# Fitting a helical minibinder to 5'-methylthioadenosine phosphorylase

A protein surface that mixes hydrocarbon with charge sets a partner two tasks: covering the nonpolar groups and satisfying the polar groups beside them. The chosen site on 5'-methylthioadenosine phosphorylase from Maritimibacter sp. is such a surface, and the partner here is a 79-residue minibinder. All structures and binding changes described are computational predictions, not observations.

Target sequence: MRRLVPAAFLSLCSALPAQADGFVMGAGRWDCARALEAANSGEGMAYEQLVGWLMGFWSHATFTRETGFVDIVEEVGGLKIFELTMTECQRAPGDTLLYVVSRSMIENTK

Starting binder: SEKKKEAVRKFEEFMEKAAEKGESGAGDMIQMIGLMKRYLRGKDPEEAKEKLKELWEEKFKEVFPSPEEFFEAAKLLVQ

Here is the predicted structure of the unmutated complex.
Amino acid sequence: MRRLVPAAFLSLCSALPAQADGFVMGAGRWDCARALEAANSGEGMAYEQLVGWLMGFWSHATFTRETGFVDIVEEVGGLKIFELTMTECQRAPGDTLLYVVSRSMIENTK
Amino acid sequence: SEKKKEAVRKFEEFMEKAAEKGESGAGDMIQMIGLMKRYLRGKDPEEAKEKLKELWEEKFKEVFPSPEEFFEAAKLLVQ
């Protein structure tokens, strides 16, 4: 007897949306309330971890995006990106995750 | 004098309105700042100005009634 592959299996594979968010480590997992607290201190281990994570996340984005995006990020610079990220966090619910804010900013920068 | 403060207030209004809609206004601000800096530094300035006008039409029109008002506010902000 031959085994038949059910049509439902093939339909399920073709119908499933892929919504991979990746895996975030470090300060990107902090919520905006924690990120703002670190930013307001302006110094120390939490502040340095916040700045380092954010610069690294944006740096990686420049390797995956088109030349126009890279040119914008280079022109704007890391300091302004940090300031605008904190401004976005101030207007977001305090339990919004920093990586969610950062990803949205990158996606909305064309 | 007070022209830059008014520009800052208008962009703060933009950020507030974007947040009310669940949108990332800071991403649009990054694009605006980058394009205006390129324009002022002469890096493909005609292209930068065209893209600033498109950005105004798509995102900033609610806060700035004309592209000229938007361009002046953006210039004040980045300087």
């Amino acid at each position: 007897m031959r085994r038949l592959v059910p049509a439902a299996f093939l339909s399920l594979c073709s119908a499933l949306p892929a919504q991979a968010d990746g895996f975030v480590m470090g300060a990107g997992r902090w919520d905006c309330a924690r990120a703002l607290e670190a930013a307001n201190s302006g110094e120390g281990m939490a502040y340095e971890q916040l700045v380092g994570w954010l610069m690294g996340f944006w740096s990686h984005a420049t390797f995956t995006r088109e030349t126009g995006f890279v040119d914008i990020v280079e022109e704007v610079g890391g300091l302004k990106i940090f300031e605008l990220t904190m401004t976005e966090c101030q207007r977001a619910p305090g339990d919004t995750l920093l990586y969610v804010v950062s990803r949205s900013m990158i996606e909305n920068t064309k | 004098s007070e022209k830059k403060k008014e520009a800052v207030r208008k962009f703060e209004e933009f950020m507030e309105k974007a947040a009310e809609k669940g949108e990332s206004g800071a991403g649009d601000m990054i694009q605006m700042i980058g394009l205006m800096k390129r324009y002022l530094r002469g890096k493909d300035p005609e292209e930068a100005k065209e893209k600033l006008k498109e950005l105004w039409e798509e995102k900033f029109k609610e806060v700035f009634p004309s592209p000229e008002e938007f361009f002046e506010a953006a210039k004040l902000l980045v300087q």

The binder's second helix initially lies across the target's W58, I72, V76, L84 and M105, with the target's acidic E75 toward one end and E88 toward the other. Each variant is built on, and compared with, the best design so far, called the incumbent. Substitutions always belong to the binder.

## M15Y+G34A+K43V+Q79D

Binder M15 rests against target T87 and R91, G34 grazes I72, E75 and V76, and K43 pairs with E75. Q79 has no steady partner. This variant is predicted to destabilize the complex greatly. No reliable binding arrangement emerges, so crowding at 34 and loss of the K43 charge are only possible causes.

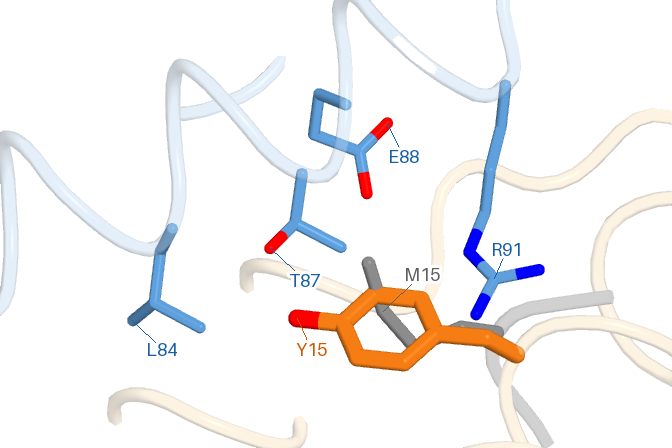
M15Y, with the old side chain in gray, the new in orange, and target L84, T87, E88 and R91 in blue. Each close-up shows one of several predicted models, with close polar atoms joined by dashes; only those that persist from model to model count as bonds in the text.

## E12R+A26T+L35H+E58Y

Binder A26 nestles against target L84, E88 and M105, L35 meets I72, E12 skims R91, and E58 has no lasting contact. Severe destabilization is predicted. The placement becomes uncertain, perhaps because branched threonine or polar histidine fits a nonpolar contact poorly.

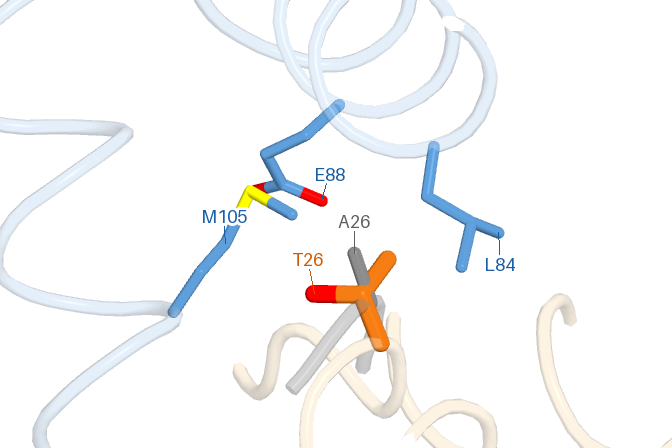
A26T beside target L84, E88 and M105.

## G27A

The backbone of binder G27, early in the second helix, hydrogen-bonds to target T109. Alanine is predicted to stabilize the complex, and this variant becomes the incumbent. The new methyl group meets target M105 and N108, and binder Q31 gains contact with T109, although the original hydrogen bond disappears and M15 and S24 lose some contacts. Alanine probably fills a small gap while favoring the helix.

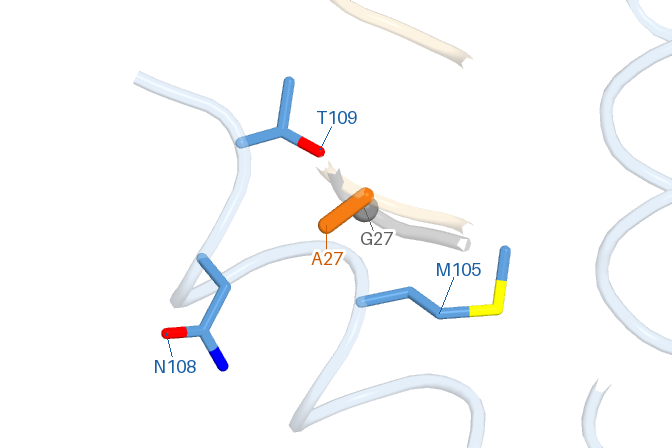
G27A with target M105, N108 and T109.

## M15Y+E23H

Binder M15 now only brushes target T87, E88 and R91, while E23 has no steady partner. The pair is predicted to destabilize the complex strongly. Y15 lies against T87 and R91 and H23 stays unengaged, but binder A19, A26 and A27 lose target R91, L84 and M105, respectively. The bulky ring may displace its neighbors.

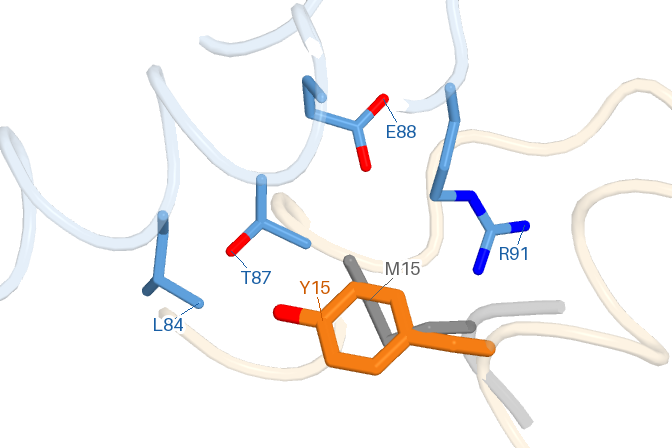
M15Y near target L84, T87, E88 and R91.

## E12L+M29A+K37Y+K43F

Binder M29 covers target L84, K37 and K43 engage E75, and E12 grazes R91. The prediction is a much less stable complex. No dependable structure results, but removing positive charges near E75 and uncovering L84 could both be costly.

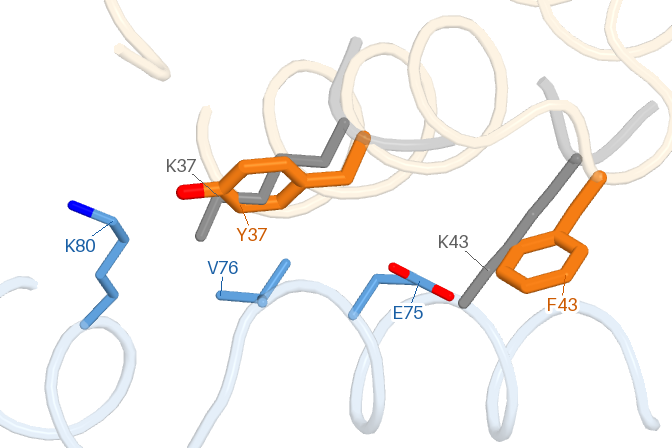
K37Y and K43F with target E75, V76 and K80.

## S24L+R41H

Binder S24 hydrogen-bonds to target E88, and R41 forms a salt bridge with E75. Replacing both is predicted to destabilize the complex sharply. L24 touches E88 and S104 but has no hydroxyl to donate, and H41 loses hold of the target. Binder K43 and L35 also lose E75 and I72, so damage at either end could be responsible.

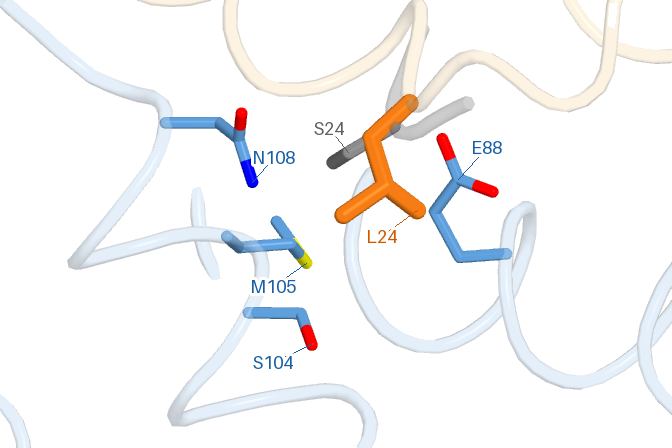
S24L amid target E88, S104, M105 and N108.

## A19P+S24A+R38E+R41K

Binder A19 touches target R91, S24 bonds to E88, and R38 and R41 pair with D71 and E75, respectively. Together these substitutions are predicted to destabilize the complex. P19 leaves R91, A24 trades the hydrogen bond for contact with N108, and E38 brings negative charge close to D71. K41 keeps its salt bridge, though K43 does not. Repulsion and helix disruption by proline are plausible contributors.

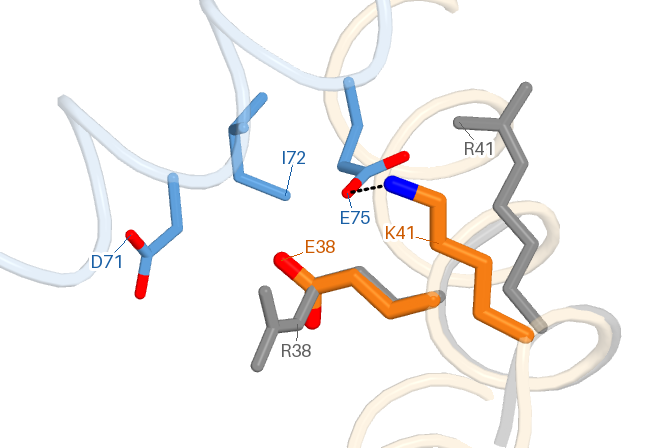
R38E and R41K facing target D71, I72 and E75.

## G25A+A27G

Binder G25 lightly touches target E88, while A27 meets M105 and N108. A large predicted destabilization follows, with no trustworthy placement. The starting design docks with G27, which points to G25A: the beginning of this helix may need glycine's smallness or backbone freedom.

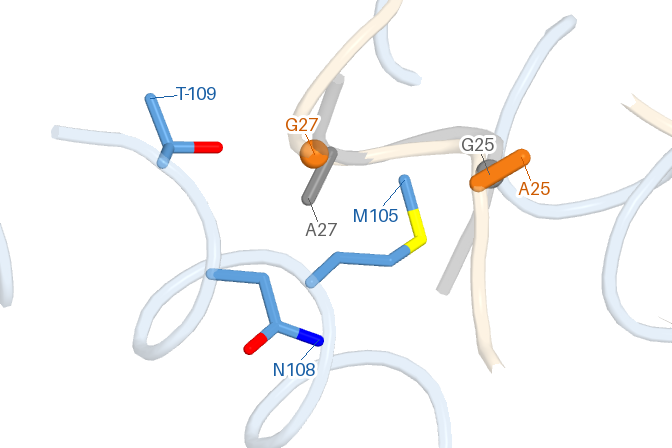
A27G and G25A, with target M105, N108 and T109.

## S24D+I33V

Binder S24 donates its hydrogen bond to target E88, and I33 spans V76 and K80. This combination is predicted to leave the complex far less stable. D24 hydrogen-bonds to S104 and the M105 backbone but sits near the like-charged E88, while the shorter V33 no longer reaches K80. The new bonds apparently cannot repay those costs.

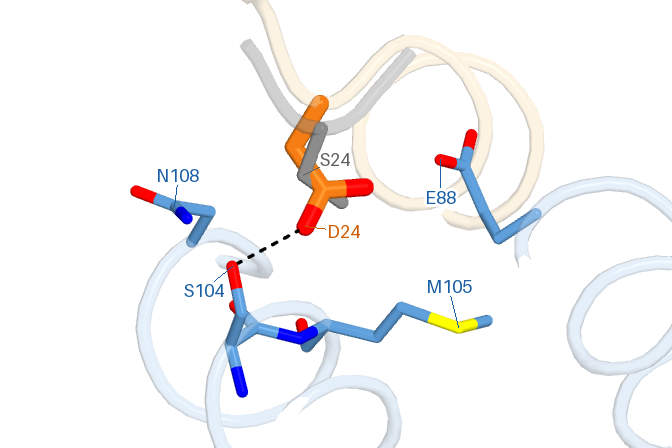
S24D with target E88, S104, M105 and N108.

## E16W+M29Y

Binder E16 skims target R91, and M29 lies over L84. With aromatic residues at both positions, the model predicts major destabilization. It finds no convincing arrangement, possibly because rigid rings cannot adapt as the flexible originals do.

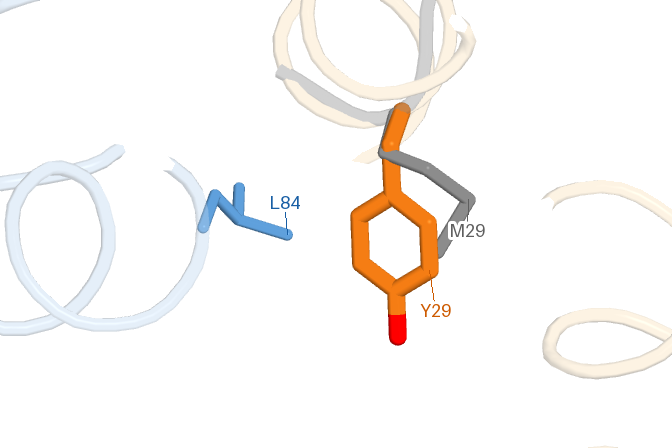
M29Y beside target L84.

## E16A+Q31E

Binder E16 marginally contacts target R91, while Q31 touches T109 and K110 and hydrogen-bonds to the N108 and K110 backbones. The variant is predicted to destabilize the complex. A16 still grazes R91, but E31 loses the N108 bond, and binder S24 loses its bond to E88. Glutamate lacks glutamine's hydrogen-bond donor, which may explain part of the decline.

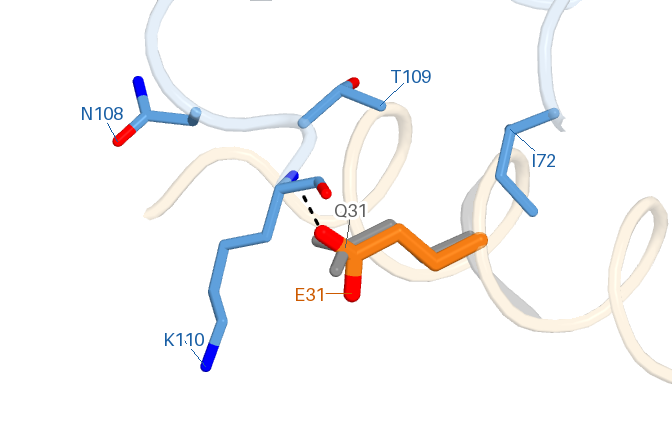
Q31E with target I72, N108, T109 and K110.

## D28A+R41K

Binder D28 has no steady contact in the incumbent, and R41 pairs with target E75. These substitutions are predicted to stabilize the complex, and both are carried forward. K41 preserves the salt bridge and A28 remains unengaged, while binder Q31 loses its K110 hydrogen bond and R38 loosens against D71. The contacts do not explain the gain, though alanine may favor the helix.

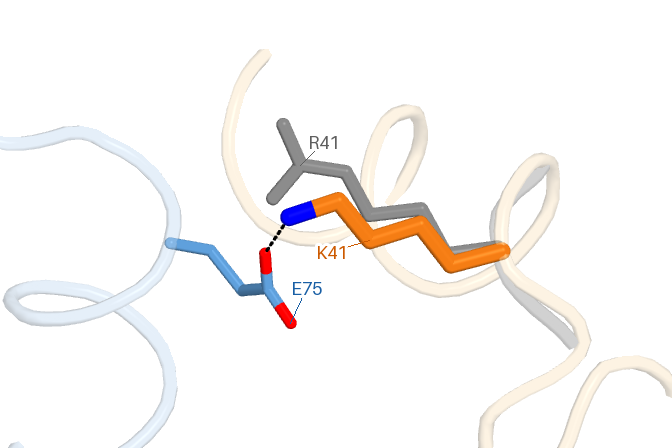
R41K opposite target E75.

## E12D+Q31D+K41S+E58S

Binder E12 brushes target R91, Q31 bonds to the N108 backbone, K41 pairs with E75, and E58 now pairs with K110. The complex is predicted to be heavily destabilized. D12 changes little, but both salt bridges vanish, D31 bonds to the K110 backbone instead, and binder L35 and R38 slip from I72 and E75. Weaker anchoring around E75 probably contributes.

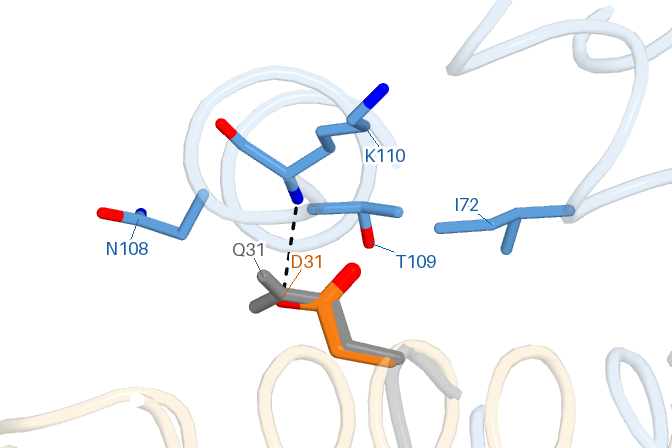
Q31D near target I72, N108, T109 and K110.

## I30M+E47K

Binder I30 sits against target W58 and L84, whereas E47 has no steady partner. The model predicts that the pair destabilizes the complex substantially. K47 stays unengaged, and M30 extends to I72, V73, V76, I81 and T109, while binder L35 loses I72. Touching more residues need not mean fitting better, and the longer side chain may wedge the helix out of position.

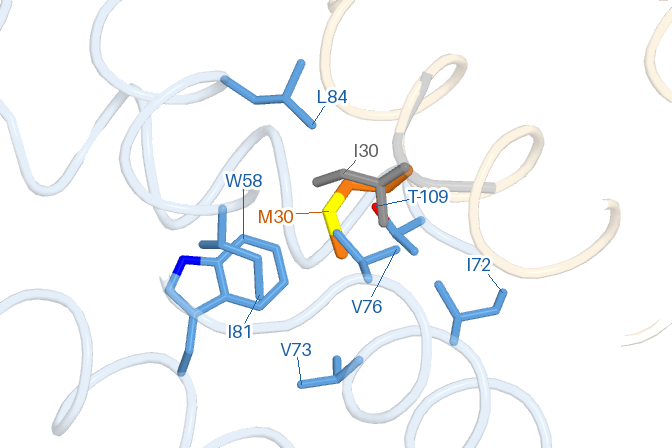
I30M among target W58, I72, V73, V76, I81, L84 and T109.

## E12A+A26L+M29I+E58D

Binder A26 fits against target L84, E88 and M105, M29 touches L84, E12 skims R91, and E58 pairs with K110. Pronounced destabilization is the predicted result. The binder has no well-defined position, and, as with threonine earlier, a larger residue at 26 may simply lack room.

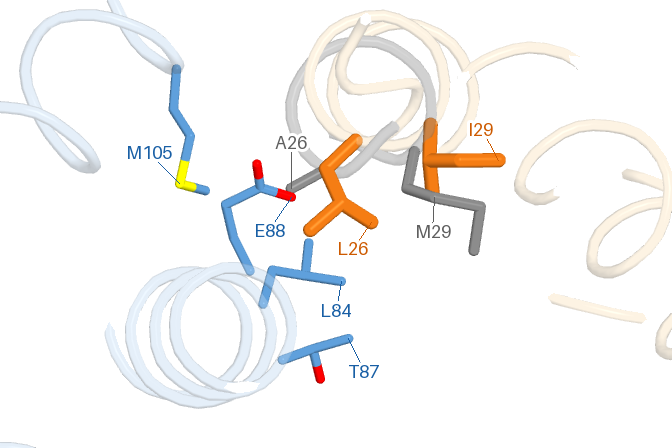
A26L and M29I with target L84, T87, E88 and M105.

## F14H+K17L+E47K+K59R

None of these binder residues steadily contacts the target. The set is predicted to stabilize the complex and becomes the incumbent. The replacements also make no steady contacts, but binder R38 leans on target D71 again and E58 loses its K110 salt bridge. Any benefit is presumably indirect, through fold or overall charge. The presence of E47K here suggests that I30M drove the earlier loss.

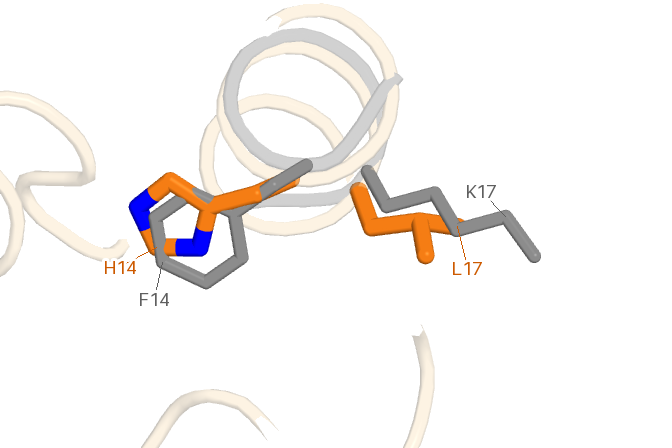
F14H and K17L, with no target residue close enough to be drawn.

## The resulting design

The best design carries F14H+K17L+G27A+D28A+R41K+E47K+K59R. It is predicted to form a far more stable complex than the starting binder, with a confidently modelled interface.

Final binder: SEKKKEAVRKFEEHMELAAEKGESGAAAMIQMIGLMKRYLKGKDPEKAKEKLKELWEERFKEVFPSPEEFFEAAKLLVQ

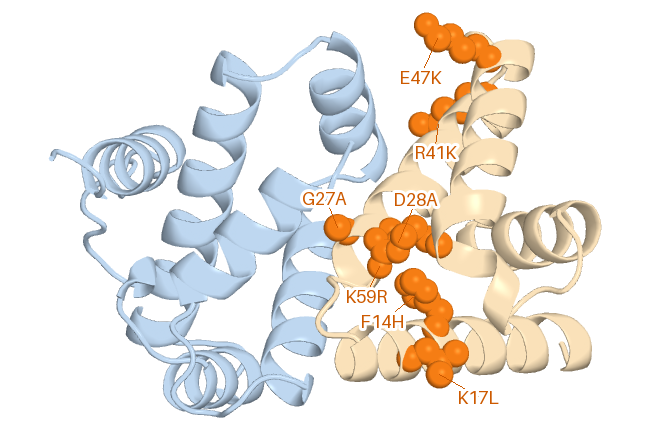
The final complex, with the target in pale blue, the binder in pale orange and the substituted side chains as orange spheres.

## What this target asks of a binder

The predictions favor a closely fitted second helix, with small binder residues G25, A26 and A27 at its start, near target E88 and M105. Binder M29, I30, I33 and L35 then supply aliphatic cover for target L84, W58, V76 and I72, while M15 and A19 rest against R91.

Around this core, the model favors a hydroxyl at binder 24 for target E88, glutamine at 31 for the N108 backbone, and positive side chains at 37, 38, 41 and 43 facing D71 and E75. It disfavors variants with acids at binder 24, 31 or 38, rings at 15 or 29, larger residues at 25 or 26, methionine at 30, or no charge at 41. Only G27A is tested alone, so the other preferences are inferences from combined substitutions.